User: The target is a VOC domain-containing protein from Cyanobacteriota.

Target sequence: MNFIRFEHINLACKNLNDSKKFYQTLFPEWYVRADGVYNGRHWMHLGNHQFYLALNDENEQERVHSAYENIGINHVGFIILDGDAMKKILEDAGIEYYTMSAPETKHRIYVNDPDGNEIELVEYNQDYALK

Starting minibinder: GTEKFIVELTEEPGDDTVTVTAKVTIKNGVASVEILDVETNGDKDPTNSVHRMLKRLMAALKAAR

Backbone model:
């Protein structure tokens, strides 16, 4: 009744430009929705009309969270249309990945962004529907 | 070239044991890892242990280059 959709994630980045390059490599159709400078630090909203990453340049900080090792976000999942094409994109770009299997999925691909955030890329079987 | 090898990873979370057999492919210096088997002697879902072991493997492969 009140919920509409998942809209954005806010991320602190060691290097905003490296993050932009990474996510646009995975998702070439994503575009800069808005960007600017606040207190000497760059920020950027990168995505599409429905979803974006709010990237914040925090080059003086260090990551302390490790997925699956500490309480926190372990990964963020995205649905993709073609897992074989995604694997080729990753390989051509020199981006390492691992995969897992599940009955409902044709592909489950896991990759880390430049700051160690894990991204899950899922191609569901054609007969599968999220409800 | 292309290099392929199999690794076995074991983690003992609490009283459980989780063992992953994974195939590593390194092609033009880029590693990809595929799970071949997951064995557990516990009753709990091993998914987080598997993720943790694979992330550690990926980090170790990156550091070795």
């Amino acid at each position: 009744m009140n919920f509409i959709r998942f809209e954005h994630i806010n991320l602190a980045c060691k290097n905003l430009n490296d993050s932009k390059k990474f996510y646009q490599t995975l998702f070439p159709e994503w575009y800069v929705r808005a960007d600017g400078v606040y207190n000497g630090r760059h920020w950027m909203h990168l995505g599409n009309h429905q979803f974006y990453l709010a990237l914040n340049d925090e080059n003086e900080q260090e990551r302390v969270h490790s997925a699956y090792e500490n309480i926190g976000i372990n990964h963020v999942g995205f649905i993709i249309l073609d897992g074989d094409a995604m694997k080729k994109i990753l390989e051509d770009a020199g981006i390492e990945y691992y995969t897992m299997s599940a009955p409902e999925t044709k592909h489950r691909i896991y990759v880390n962004d430049p700051d160690g955030n894990e991204i899950e890329l899922v191609e569901y079987n054609q007969d599968y529907a999220l409800k | 070239g292309t290099e392929k090898f199999i690794v076995e990873l074991t983690e003992e979370p609490g009283d459980d044991t989780v063992t992953v057999t994974a195939k590593v492919t390194i092609k033009n210096g880029v590693a990809s890892v595929e799970i071949l088997d997951v064995e557990t002697n516990g009753d709990k879902d091993p998914t987080n242990s598997v993720h943790r072991m694979l992330k550690r493997l990926m980090a170790a492969l990156k550091a070795a280059r």

All structures and effects on binding here are computed predictions rather than measurements.

The first candidate is H51I. The binder's helix residue H51 hydrogen-bonds to target Y68 and Y98 and rests against both, as well as M100 and Y110. Is the swap predicted to improve, impair or maintain binding?

Reply: It likely impairs binding severely. I51 still meets target Y68, Y98 and M100, but loses Y110 and both hydrogen bonds, and binder V50, K55 and M58 also lose contacts. This site seems to need a polar ring that a purely hydrophobic side chain cannot replace. The starting design remains the reference, the best so far, on which each swap is made.

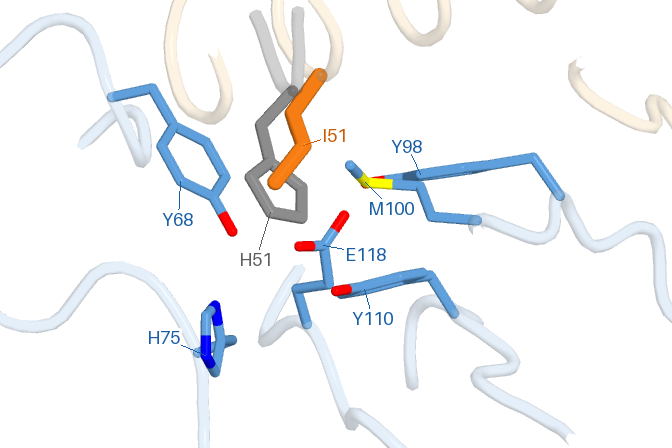
H51I near target Y68, Y98, M100 and Y110, with the old side chain gray, the new one orange and target residues blue. In every panel, a dashed line is a polar contact in that particular model; the text follows the consensus of the predictions, so the two can differ.

User: Suppose H51S replaces that same hydrogen-bonding ring. Is the binder expected to become poorer?

Reply: Yes, a poorer one is predicted. S51 touches only target Y68. Serine is polar, but probably too short to reach the hydrogen-bond partners or fill the histidine's space.

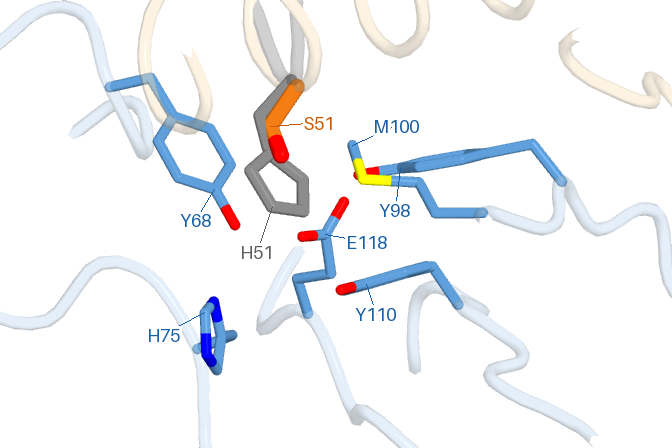
H51S with target Y68, Y98, M100 and Y110.

User: Binder R65, in a loop, only grazes target E96. Does R65A hurt predicted binding?

Reply: No, it is essentially unchanged. A65 makes no lasting contact with the target, so the arginine presumably contributes little.

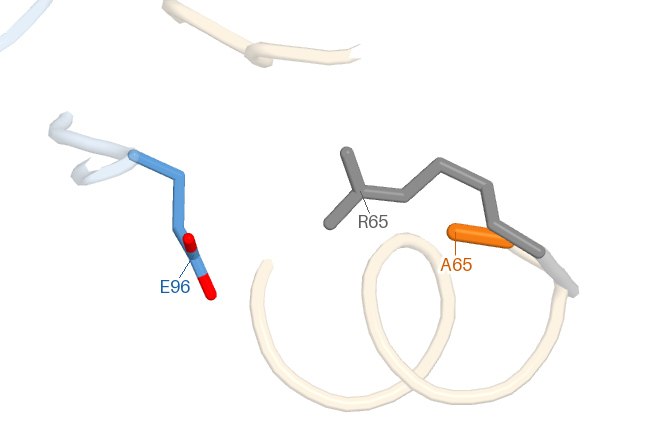
R65A beside target E96.

User: S32, on the binder's third strand, lies against target Y97. Estimate whether S32K improves, impairs or maintains binding.

Reply: It is predicted to maintain it. K32 keeps the Y97 contact and adds a salt bridge to target E91. Such a pair may gain little if both charges are already well solvated by water.

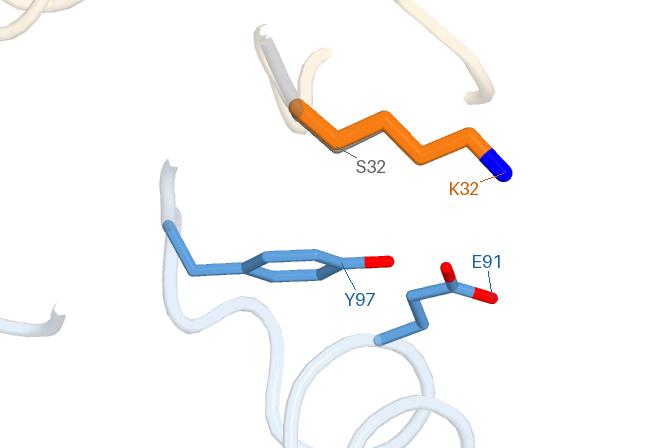
S32K with target E91 and Y97.

User: On the same strand, I35 leans on target M100. With I35V, would you expect a poorer binder?

Reply: No, a better one is predicted, and I35V joins the reference. V35 gives up the M100 contact but forms a backbone hydrogen bond with target T99, while binder L54 now reaches M100. The smaller side chain may let the binder's strand pair more closely with the target's.

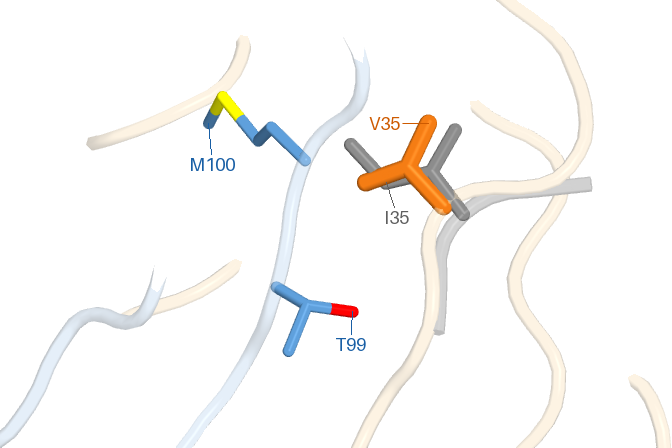
I35V with target T99 and M100.

User: The binder's loop residue G42 has no stable contact with the target. Does G42T hurt modelled binding?

Reply: No, it stays level with the new reference. T42 does not engage the target either. Binder K55 picks up a contact with target Y98, to no evident benefit, and G42 stays.

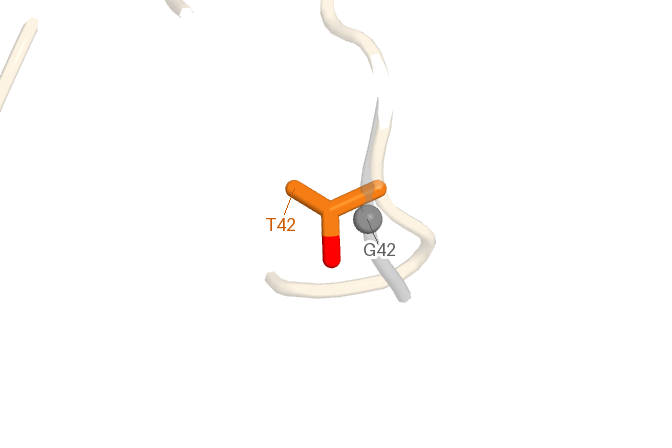
G42T, with no target residue near enough to draw.

User: Binder S32 rests on target Y97. Should S32A improve, impair or maintain predicted binding?

Reply: It likely maintains it. A32 still lies against Y97. Since serine, lysine and alanine all manage this, the side chain's identity seems to matter little.

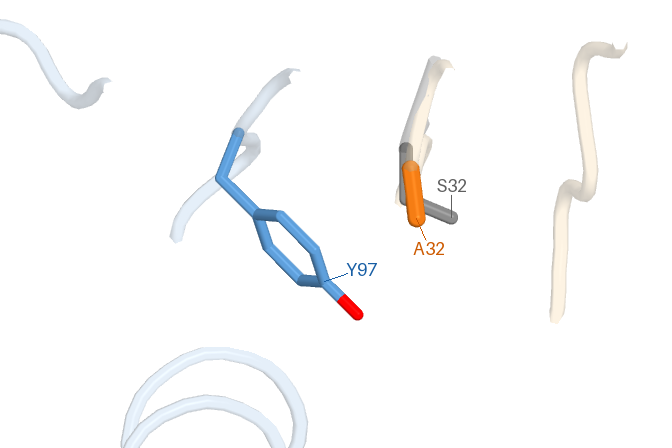
S32A beside target Y97.

User: G29, in a binder loop, just brushes target E96. Suppose G29L is present. Is the modelled binder poorer?

Reply: Yes, a far poorer one is predicted. The candidate has no reliable placement on the target, so there are no contacts to explain the drop.

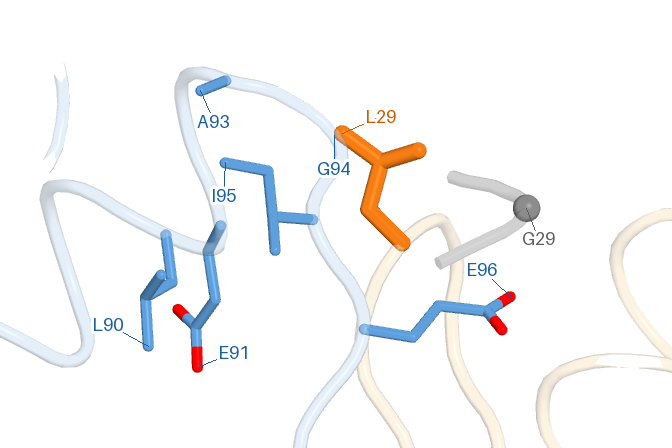
G29L laid onto the reference's pose, near target E91, G94, I95 and E96.

User: The binder's helix residue R52 touches target Y68 and E69 and hydrogen-bonds to the backbone of Y68. Does R52K hurt predicted binding?

Reply: No, it is much the same. K52 touches both residues and trades the hydrogen bond for a salt bridge with E69, plausibly an even exchange. Binder K55 also loses target A67 and gains Y98. The reference keeps R52.

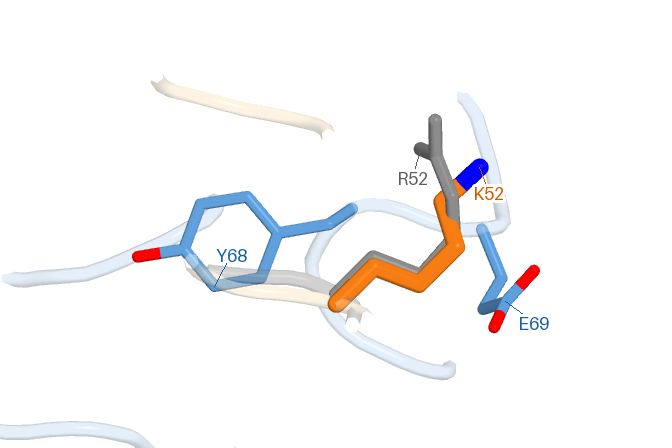
R52K with target Y68 and E69.

User: In the current reference, binder R65 forms a salt bridge with target E96. Estimate the effect of R65K.

Reply: Binding is predicted to hold steady. K65 keeps the charge but has no persistent target contact, suggesting that this bridge at the chain's end is dispensable.

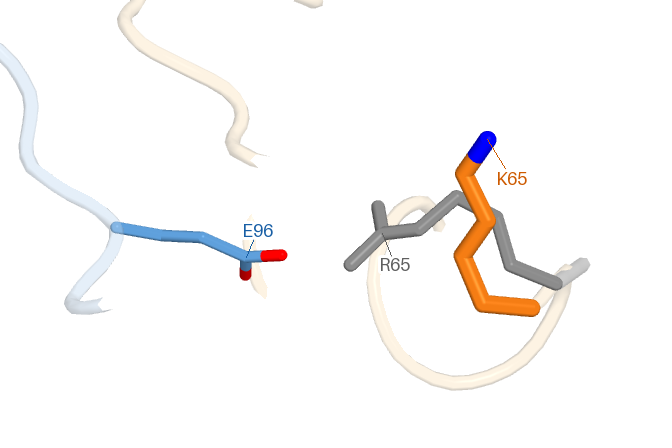
R65K beside target E96.

User: Suppose H51V replaces the binder histidine that hydrogen-bonds to target Y68 and Y98. Do you expect a poorer binder?

Reply: Yes, a much poorer one is predicted. V51 touches both tyrosines without hydrogen bonds and no longer reaches target M100 or Y110, while binder K55 loses target A67. As with isoleucine and serine, the likely problem is losing histidine's combination of reach, ring shape and polarity.

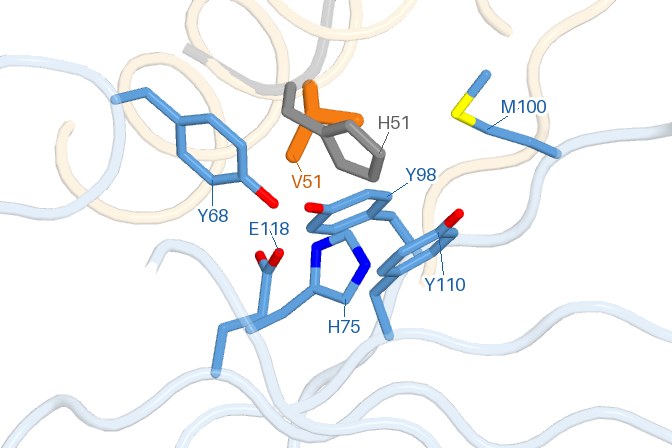
H51V with target Y68, Y98, M100 and Y110.

User: K55, on the binder's helix, contacts target A67 and Y68, hydrogen-bonds to N112 and forms a salt bridge with E118. Does K55R hurt predicted binding?

Reply: No, it is predicted to help, and the reference becomes I35V+K55R. R55 keeps the links to target Y68, N112 and E118, and lies against Y98 instead of A67. Its flat guanidinium group may suit the tyrosines, although lysine reaches Y98 in other candidates without a gain.

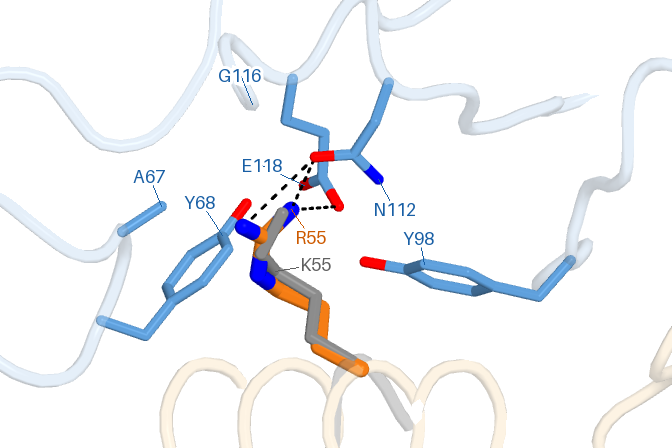
K55R among target A67, Y68, Y98, N112 and E118.

User: Binder R55 now pairs with target E118 and hydrogen-bonds to N112. Estimate whether R55E improves, impairs or maintains binding.

Reply: It is predicted to maintain it, despite the reversed charge. E55 keeps the contacts with target Y68 and Y98 and the bond to N112, but sits near the negative E118. Those retained contacts may matter more than the salt bridge. R55 stays.

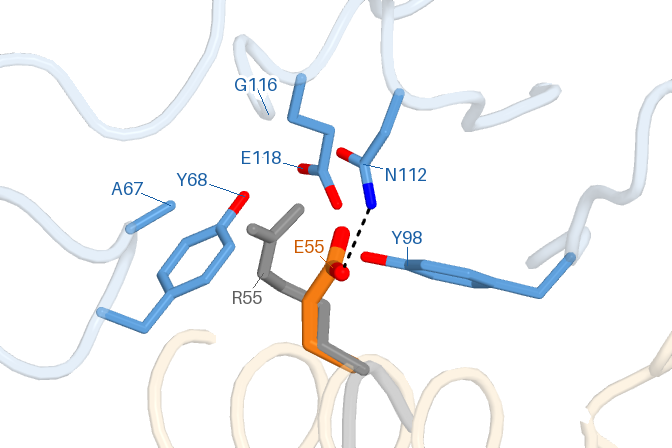
R55E among target Y68, Y98, N112 and E118.

User: Binder G29 makes only glancing contact with target E96. With G29R, is a poorer binder expected?

Reply: No, the prediction is about as good as before. R29 also just skims E96. Glycine is therefore not required, and the contacts leave unexplained why arginine is tolerated when leucine is not.

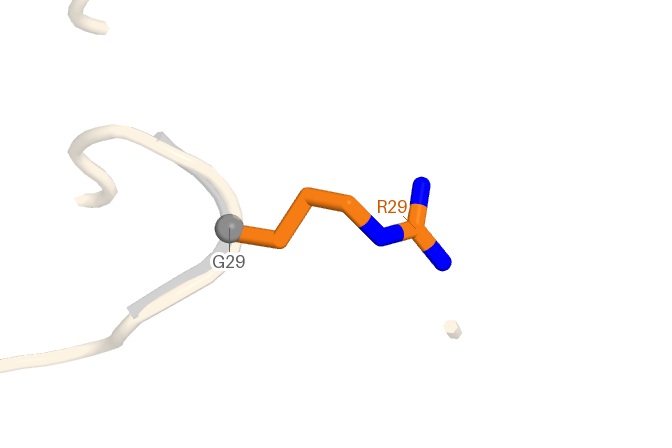
G29R, with no target residue close enough to show.

User: V50, on the binder's helix, sits against target M100. Does V50F hurt modelled binding?

Reply: Yes, it is predicted to hurt. F50 still touches M100, but binder H51 no longer does. The bulky ring may disturb the fit around that histidine.

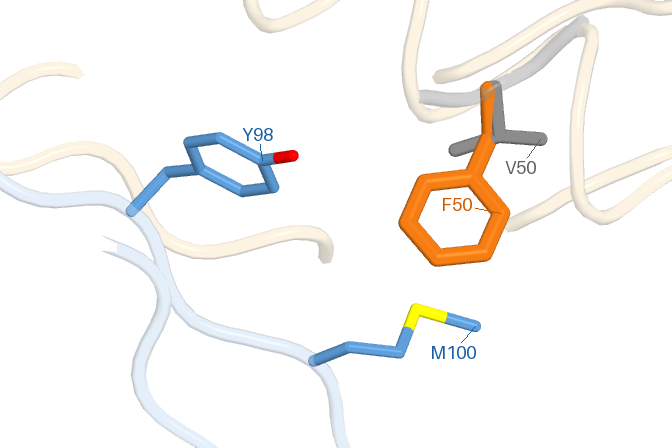
V50F with target Y98 and M100.

User: The binder's helix residue L54 contacts target Y98 and M100. Is L54I expected to improve, impair or maintain binding?

Reply: It likely improves it, and L54I enters the reference. I54 touches only Y98, and binder V33 loses its own contact with that tyrosine. These losses do not explain the gain, though the different branching may seat the helix better.

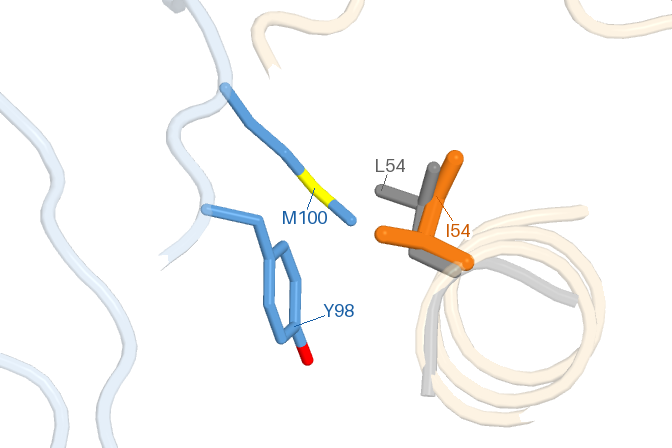
L54I with target Y98 and M100.

User: Binder R55 now lies against target Y68, Y98 and E118, with its hydrogen bond to N112 and salt bridge to E118 intact. Suppose R55K is present. Is the predicted binder poorer?

Reply: No, it is modelled as about equally good. K55 makes all the same contacts, so arginine's earlier advantage may depend on the surrounding residues. The reference keeps R55.

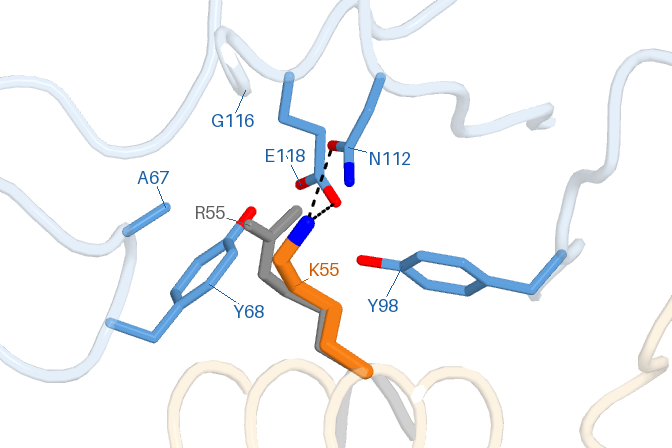
R55K among target Y68, Y98, N112 and E118.

User: Which candidate is best overall?

Reply: I35V+L54I+K55R, which is predicted to bind far better than the start and has a confidently modelled interface.

Final sequence: GTEKFIVELTEEPGDDTVTVTAKVTIKNGVASVEVLDVETNGDKDPTNSVHRMIRRLMAALKAAR

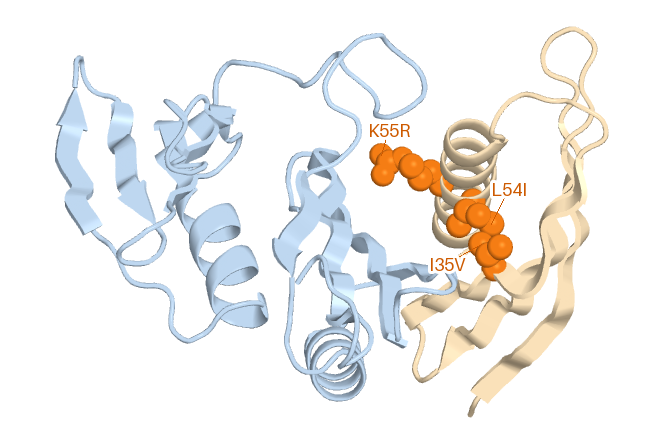
The whole final complex, with the target pale blue, the binder pale orange and side chains that differ from the start as orange spheres.

User: What does this target want from a binder?

Reply: The predictions favor a strand that pairs with the target's strand, alongside a helix covering target Y68, Y98 and M100. Binder A31, V33 and V35 supply backbone hydrogen bonds to target Y97 and T99, with valine preferred to isoleucine at 35.

On the binder's helix, the clearest preference is for H51, whose ring hydrogen-bonds to target Y68 and Y98 while touching M100 and Y110. Around it, the predictions favor branched hydrophobic residues, valine at 50 and isoleucine at 54. Position 55 suits a long polar side chain that reaches the tyrosines and bonds to target N112, with arginine helpful in one setting but positive charge not essential. Position 52 accepts arginine or lysine. Binder R56 pairs with target E69 and binder M58 covers target E96 to Y98, though no swap tests either.

Binder positions 32, 42 and 65 tolerate the swaps tried, and an added salt bridge at 32 brings no predicted gain. The changes to avoid are replacing H51 with a small or aliphatic residue, phenylalanine at 50 and leucine at 29.